# Designing a nanobody against a Streptomyces IclR family protein

The target was an IclR family transcriptional regulator domain-containing protein from an unclassified Streptomyces.

Target sequence: MGSRMFRLGLGWQPLPGTLALARGPVRELSRATGATVGIFVLREGRTLTAGTVPGELDAVTPMRAGMTFPWTTAAGKILVAGAPDSLPLDPPSRAWAREAARIRETGFALDRQEVMDGVCCVAVPLRGRGGAVVAALGALVDPDRPLPSLAASVVRTGKVISAAMQRRPGS

Starting nanobody (numbered sequentially, not by an antibody scheme): EVQLVESGGGQVETGGSLRLSCQASGSLSSYAFVAWFRQRPGKEREFVATIDIDDGIATYGSSVKGRFTISRDNAKSTVYLQMNSLKPEDTAVYYCYAIGYYSESWGQGTQVTVSS

A model of the two together, with the target as the first chain:
């Protein structure tokens, strides 16, 4: 199956199982928090949206499967920190190196309007067998949202999805 | 497992000030945020303030914005809440909360009572 088959963003392969496992948890996370919630992968140096559930920001910032964004989104930072040779950073900037180490230590990435004004994102890894980061779970909210409660909910959801992924043969 | 211990609570008159401390038993470096929540009598626990441990950026609940300041001293593994211009509505148990992907910790709380 390999990651190559699912790099196109419109295909869920290797993600169809991931999206199926994630659907319920992602919908519940969006309902409980009001956030737009998505599953993201890294494709050709960019953050690719694999699937979303719209939240309160969707009217202003629509998020749809197949859309791509800079890798510097919270979700992209999770994916790049988990696979540091996935982008040609030569040499890595001091700022990114410190941020990537922090992300690996905390298990979180944040985007405080770094990509778009009025949007903050909290992202966590989704881990397959062996602990490999195979996708990112991200929640998008307005800048005034209290992030610690959102972070707690995103972590719990990410762990549920990752546990399900780790039970899947061939993932 | 990191333990959080709040201190600095007590009684103060309306308009007064208090400084709360949240001391962690170990490094805060594995957490993304440390936050203060409070539980007012008869109410659910509500968000007060949070600080990003890495860059020190703070966010505040609307009811305390402009009156409260959160700060951290990573070397001492301590987060502070400076509470100024206190009102009777600020009477609550204040809880320290730390969150990272790998662990989540709550303190046991400290009582703040603001008298008229």
């Amino acid at each position: 199956m390999g990651s190559r088959m699912f790099r196109l963003g419109l295909g869920w392969q290797p993600l169809p199982g991931t999206l199926a496992l994630a659907r319920g948890p992602v919908r519940e996370l969006s309902r409980a928090t009001g956030a737009t919630v998505g599953i993201f992968v890294l494709r050709e140096g960019r953050t690719l949206t694999a699937g979303t559930v719209p939240g309160e920001l969707d009217a202003v910032t629509p998020m749809r499967a197949g859309m791509t964004f800079p890798w510097t989104t919270a979700a992209g930072k999770i994916l790049v920190a988990g696979a540091p040779d996935s982008l040609p950073l030569d040499p890595p900037s001091r700022a990114w190196a410190r941020e990537a180490a922090r992300i690996r230590e905390t298990g979180f990435a944040l985007d405080r309007q770094e990509v778009m004004d009025g949007v903050c994102c909290v992202a966590v890894p989704l881990r397959g067998r062996g602990g490999a980061v195979v996708a990112a779970l991200g929640a998008l909210v307005d800048p005034d949202r209290p992030l610690p409660s959102l972070a707690a909910s995103v972590v719990r959801t990410g762990k549920v999805i990752s546990a399900a992924m780790q039970r899947r043969p061939g993932s | 497992e990191v333990q959080l211990v709040e201190s600095g609570g007590g009684q103060v008159e309306t308009g007064g000030s208090l400084r709360l401390s949240c001391q962690a038993s170990g490094s805060l470096s594995s957490y993304a945020f440390v936050a203060w929540f409070r539980q007012r009598p008869g109410k659910e626990r509500e968000f007060v303030a949070t600080i990003d441990i890495d860059d020190g950026i703070a966010t505040y609940g609307s009811s305390v914005k402009g009156r409260f300041t959160i700060s951290r001293d990573n070397a001492k593994s301590t987060v502070y809440l400076q509470m100024n211009s206190l009102k009777p509505e600020d009477t609550a148990v204040y809880y320290c909360y730390a969150i990272g992907y790998y662990s989540e910790s709550w303190g046991q709380g400290t009582q703040v009572t603001v008298s008229s």

Every structure described here, and every gain, loss or lack of change in binding, was computed rather than measured.

## The CDR1 and CDR3 contacts

The binder bearing Tyr31Phe, in CDR1, was predicted to engage the target more tightly than the starting design. Tyr31 had made a backbone hydrogen bond to target Arg102, whereas Phe31 only brushed target Arg102 and Thr106. These contacts did not explain the gain, but the candidate became the incumbent, the best design so far.

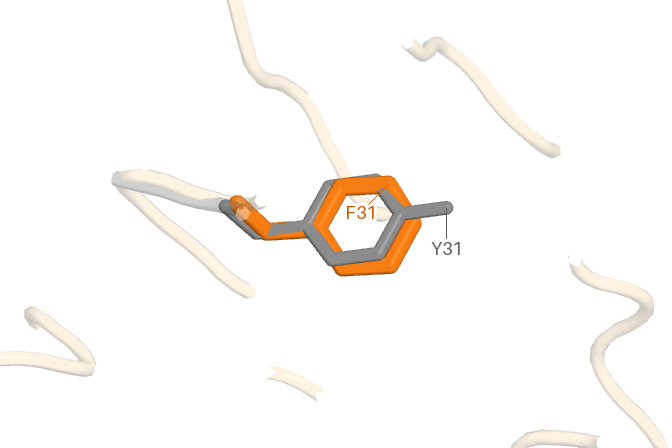
Tyr31Phe, with the old side chain gray and the new one orange; target residues, blue in these close-ups, are too distant to appear here. Here and below, any dashes link polar atoms that lie close in one sampled model; the discussion ignores those that don't recur across predictions.

Put simply, Ile99Leu in CDR3 made the binder stick far less tightly in the prediction. Ile99 had rested against target Ala152, and the leucine variant could not be placed reliably. Since the two side chains differ mainly in where they branch, shape probably mattered more than hydrophobicity alone.

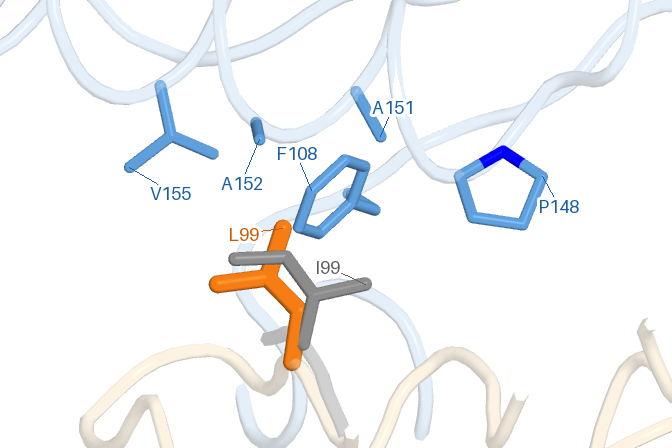
Ile99Leu, overlaid on the earlier pose, with target Phe108, Pro148, Ala151, Ala152 and Val155.

Tyr102Phe, also in CDR3, made predicted binding weaker. Binder Tyr102 had packed against target Thr106 and hydrogen-bonded to Arg127. Phenylalanine touched target Glu105, Thr106, Gly107 and Arg127 but had no hydroxyl for that bond, suggesting that a purely nonpolar ring suited these polar surroundings less well.

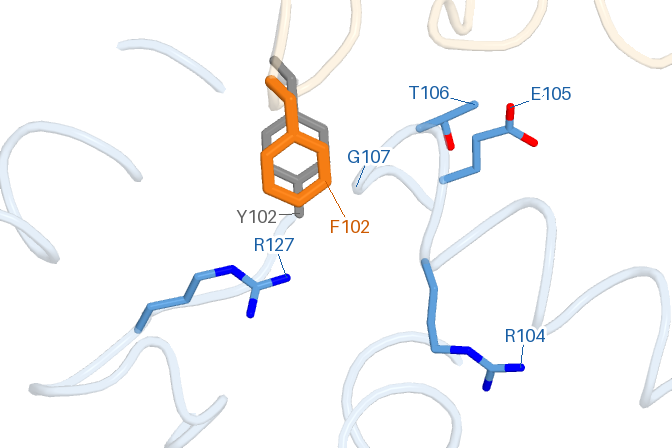
Tyr102Phe beside target Glu105, Thr106, Gly107 and Arg127.

The binder was next altered by Ser29Asn in CDR1 and Thr50Lys in CDR2. Its modelled grip was greatly loosened, and no dependable pose emerged. Ser29 had hydrogen-bonded to target Glu105 and, through the backbone, to Arg102, while Thr50 had lain against target Pro148. A long, charged lysine may have fitted poorly beside the proline, but either mutation could have been responsible.

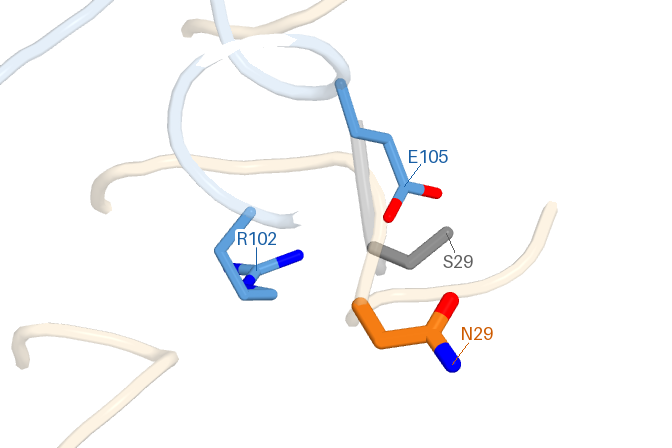
Ser29Asn, overlaid on the earlier pose, with target Arg102 and Glu105.

## Binder position 102 near target Arg127

The candidate bearing Tyr102Asn was predicted to engage the target about as tightly as the incumbent, which kept its place. Asparagine gave up the contacts with target Thr106 and Arg127 and merely grazed Lys159. Neither the ring nor its hydrogen bond therefore seemed essential, and a small, neutral, polar residue could apparently stand in.

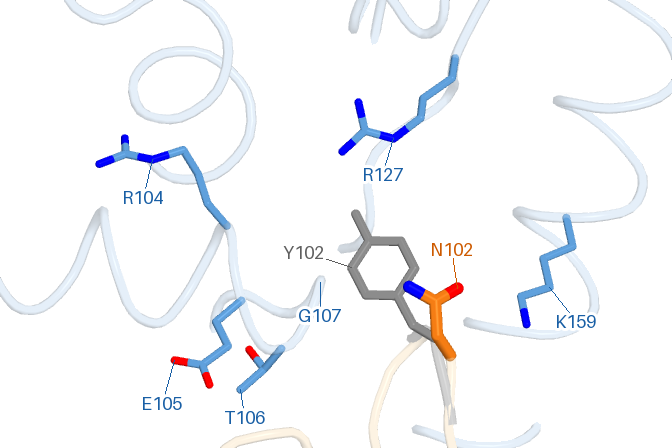
Tyr102Asn with target Thr106, Arg127 and Lys159.

Tyr102Arg left the binder sticking far less tightly in the model. Tyrosine's contacts with target Thr106 and Arg127 gave way to an uncertain pose. Repulsion was a plausible cause, as the mutation put a positive charge near target Arg104 and Arg127.

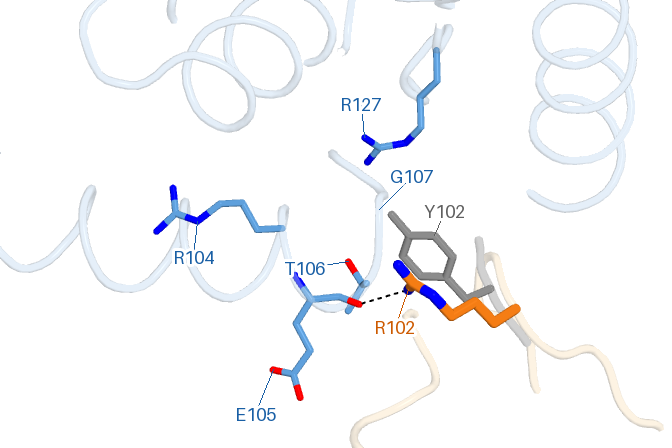
Tyr102Arg with target Arg104, Glu105, Thr106 and Arg127.

## The surface around target Pro148

Tyr97Arg, in CDR3, made computed binding much weaker. Tyr97 had only skimmed target Pro148 and Ala152, yet the arginine variant had no trustworthy placement. The aromatic ring may have helped cover this nonpolar surface or supported the binder's own loop.

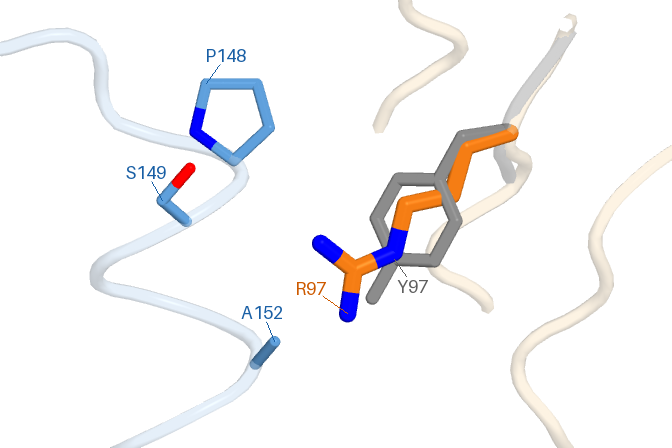
Tyr97Arg, overlaid on the earlier pose, with target Pro148, Ser149 and Ala152.

Ala35Val altered the end of CDR1, and the predicted grip was sharply loosened. Ala35 had sat directly against target Pro148, and with valine the complex could not be modelled with confidence. There was probably no room for two additional methyl groups.

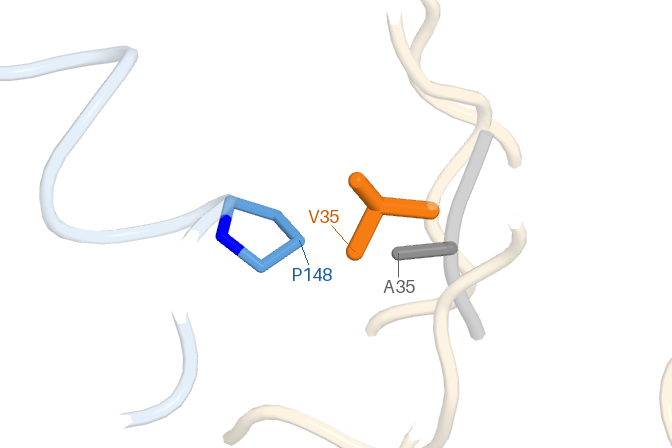
Ala35Val next to target Pro148.

## The site around binder Tyr101

The binder bearing Tyr101Asp, in CDR3, was expected to engage the target far less tightly than the incumbent. Tyr101 had nestled among target Gly107, Phe108, Val124, Pro125, Val155 and Lys159, with backbone hydrogen bonds to Thr106 and Lys159. The aspartate variant yielded no credible pose, presumably because a short, charged side chain could not fill this largely hydrophobic site.

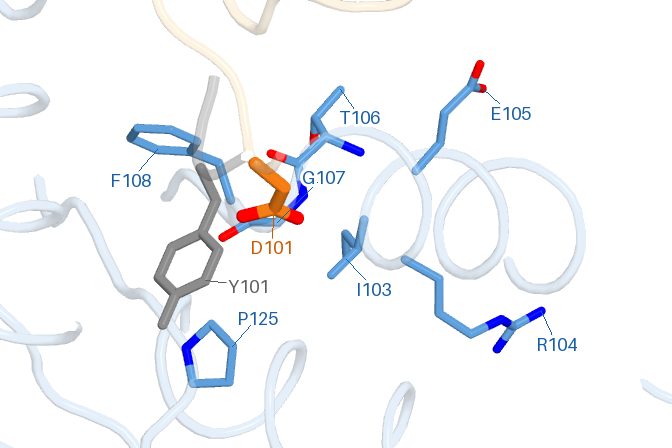
Tyr101Asp, overlaid on the earlier pose, with target Thr106, Gly107, Phe108 and Pro125.

Together, Phe33Leu in CDR1 and Tyr101Leu made the binder stick much less tightly in the prediction, leaving its position unresolved. Phe33 had contacted target Leu110, Leu147, Pro148 and Ala151, while Tyr101 had filled the site just described. Both mutations kept hydrophobic character but removed an aromatic ring, and this candidate could not separate their effects.

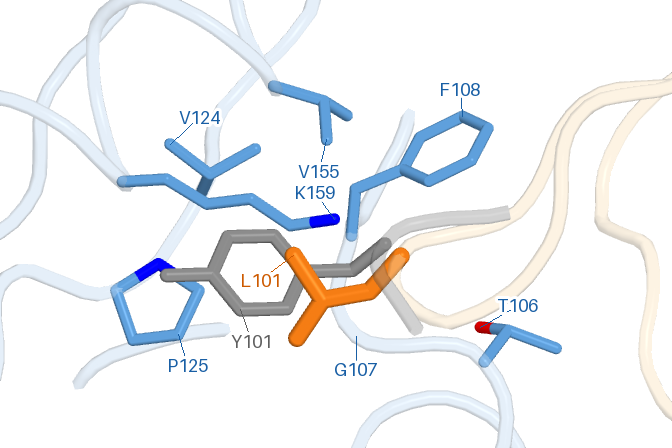
Tyr101Leu among target Phe108, Val124, Pro125, Val155 and Lys159.

## The polar surface near target Arg102 and Glu105

Ser29Lys combined with Tyr102His made predicted binding weaker. Lys29 kept the backbone hydrogen bond to target Arg102 but lost serine's bond to Glu105. Binder His102 lost the bond to target Arg127 and barely reached Arg104, Glu105 and Thr106. Binder Phe31 gained a backbone bond to target Arg102, which apparently did not compensate. Neither mutation could be singled out.

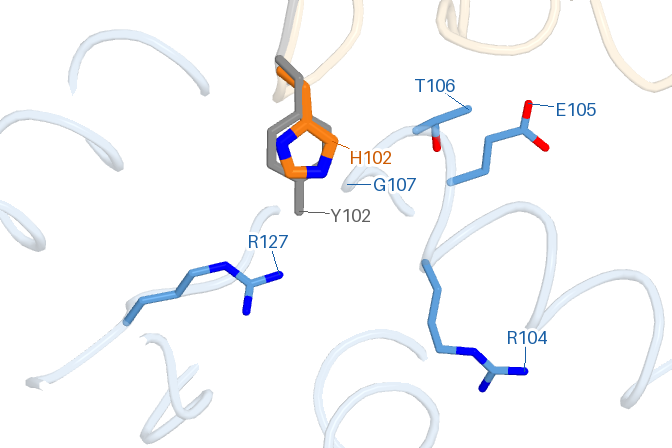
Tyr102His with target Arg104, Glu105, Thr106 and Arg127.

The binder was then altered by Tyr102Lys, which greatly loosened its computed grip. Tyrosine's contacts with target Thr106 and Arg127 were replaced by no well-defined pose. Lysine thus behaved like arginine and unlike neutral asparagine, supporting the inference that nearby basic target residues repelled a positive charge here.

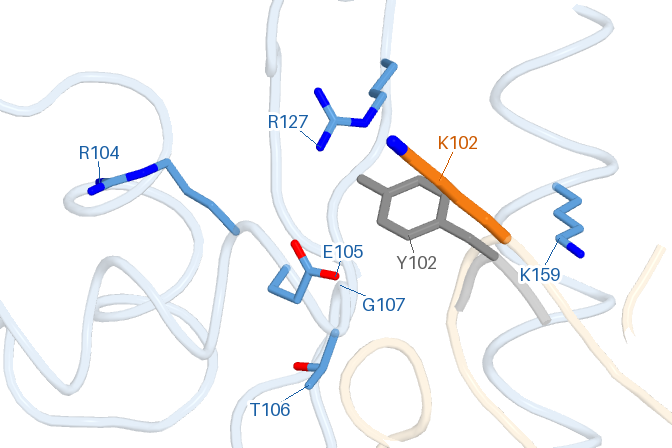
Tyr102Lys with target Arg104, Arg127 and Lys159.

The candidate bearing Asp54Gly, in CDR2, was predicted to engage the target more tightly than the incumbent and replaced it, keeping Phe31. Asp54 had packed against target Arg102 and formed a salt bridge with it, whereas glycine hardly touched it. The contacts did not account for the improvement. Exposed salt bridges often contribute little, because both partners must shed water, and glycine may have allowed a more comfortable turn.

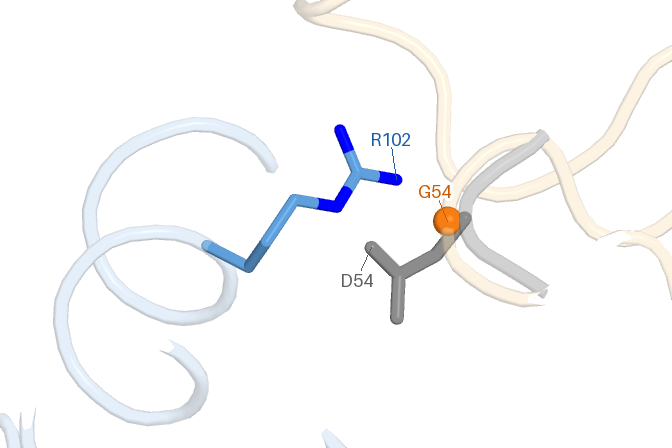
Asp54Gly beside target Arg102.

## The hydrophobic contacts and their polar borders

Put simply, Tyr97Val made the binder stick far less tightly in the model. In the new incumbent, Tyr97 packed against target Pro148, but the valine variant had no reliable pose. Since both charged arginine and small, nonpolar valine fared poorly, the position probably needed the breadth of an aromatic ring.

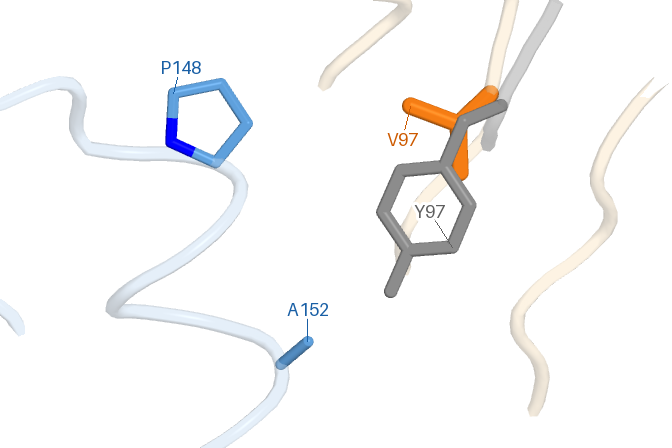
Tyr97Val with target Pro148 and Ala152.

Ser29Asp together with Tyr101Asp made predicted binding much weaker, with no convincing arrangement of the complex. Ser29 had bonded to target Arg102 and Glu105, and Tyr101 had occupied its site by target Val124, Pro125 and Val155. Asp29 might have been repelled by Glu105, but Tyr101Asp alone had already caused a large loss, so little could be learned about position 29.

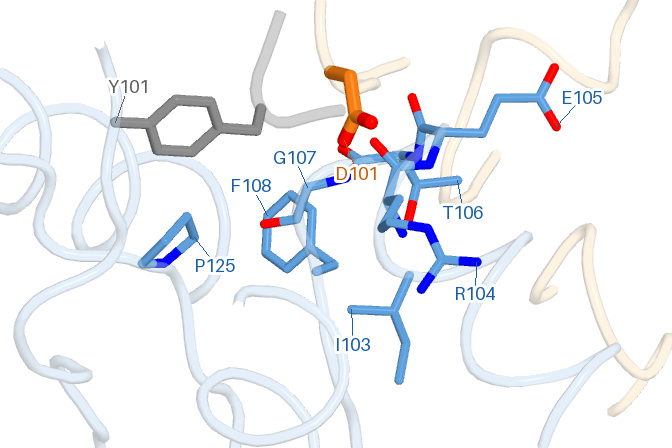
Tyr101Asp, overlaid on the earlier pose, near target Glu105, Thr106, Gly107, Phe108 and Pro125.

The binder was altered by Phe33Leu in CDR1 and Ile57Tyr in CDR2. Its predicted grip was thereby tightened, and it became the incumbent. Leu33 retained contact with target Leu147 and Pro148 but no longer packed against Leu110 or Ala151. Tyr57, like the isoleucine before it, lay against target Arg112, where an aromatic ring could offer a cation–π interaction. Neither mutation could be credited alone. However, leucine was tolerated at position 33 here, which pointed to Tyr101Leu as the likelier cause of the earlier paired loss.

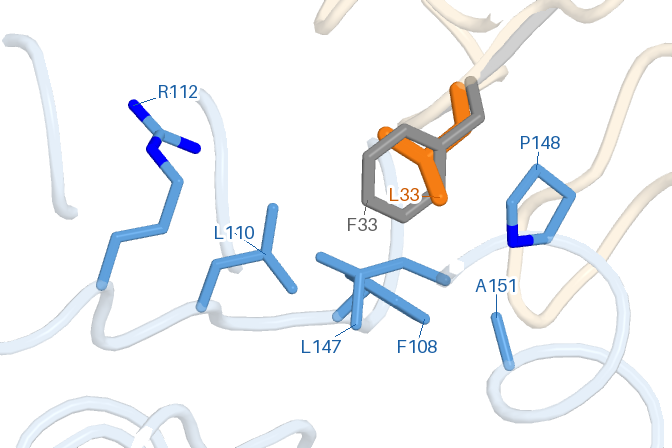
Phe33Leu with target Leu110, Leu147, Pro148 and Ala151.

## The assembled interface

The best design overall carried Tyr31Phe, Phe33Leu, Asp54Gly and Ile57Tyr. Its interface was modelled with confidence, and its predicted binding was far stronger than that of the starting design.

Final sequence: EVQLVESGGGQVETGGSLRLSCQASGSLSSFALVAWFRQRPGKEREFVATIDIGDGYATYGSSVKGRFTISRDNAKSTVYLQMNSLKPEDTAVYYCYAIGYYSESWGQGTQVTVSS

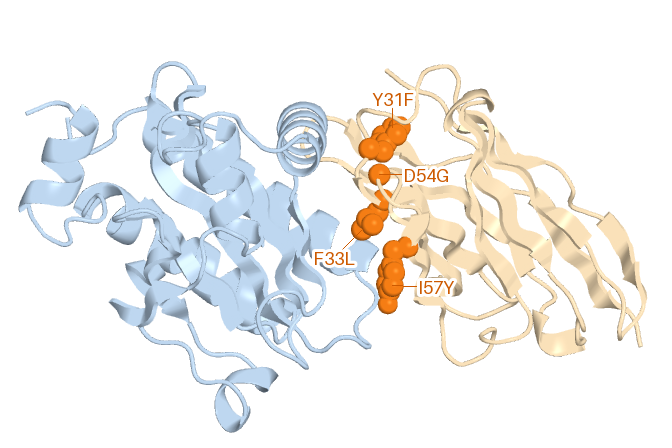
The whole final complex, with the target pale blue, the binder pale orange and the side chains that differ from the start as orange spheres.

The predictions favored a close nonpolar fit around target Pro148, which was surrounded by binder Leu33, Ala35, Phe37, Phe47, Thr50 and Tyr97. They preferred a small side chain at binder position 35, an aromatic one at 97 and isoleucine at neighboring 99. The other apparent anchor was binder Tyr101, with its ring against target Val124, Pro125 and Val155 and its backbone bonded to Thr106.

At the polar borders, the best model held target Arg112 with salt bridges from binder Asp52 and Asp55 and packing from Tyr57, although the two aspartates were never varied. Binder Ser29 kept its bonds to target Arg102 and Glu105. The predictions also favored phenylalanine at binder position 31, glycine at 54 and a neutral polar residue, tyrosine or asparagine, at 102.

They argued against added bulk at binder position 35, altered branching at 99, loss of the ring at 97 or 101 and, especially near target Arg127, a positive charge at binder position 102.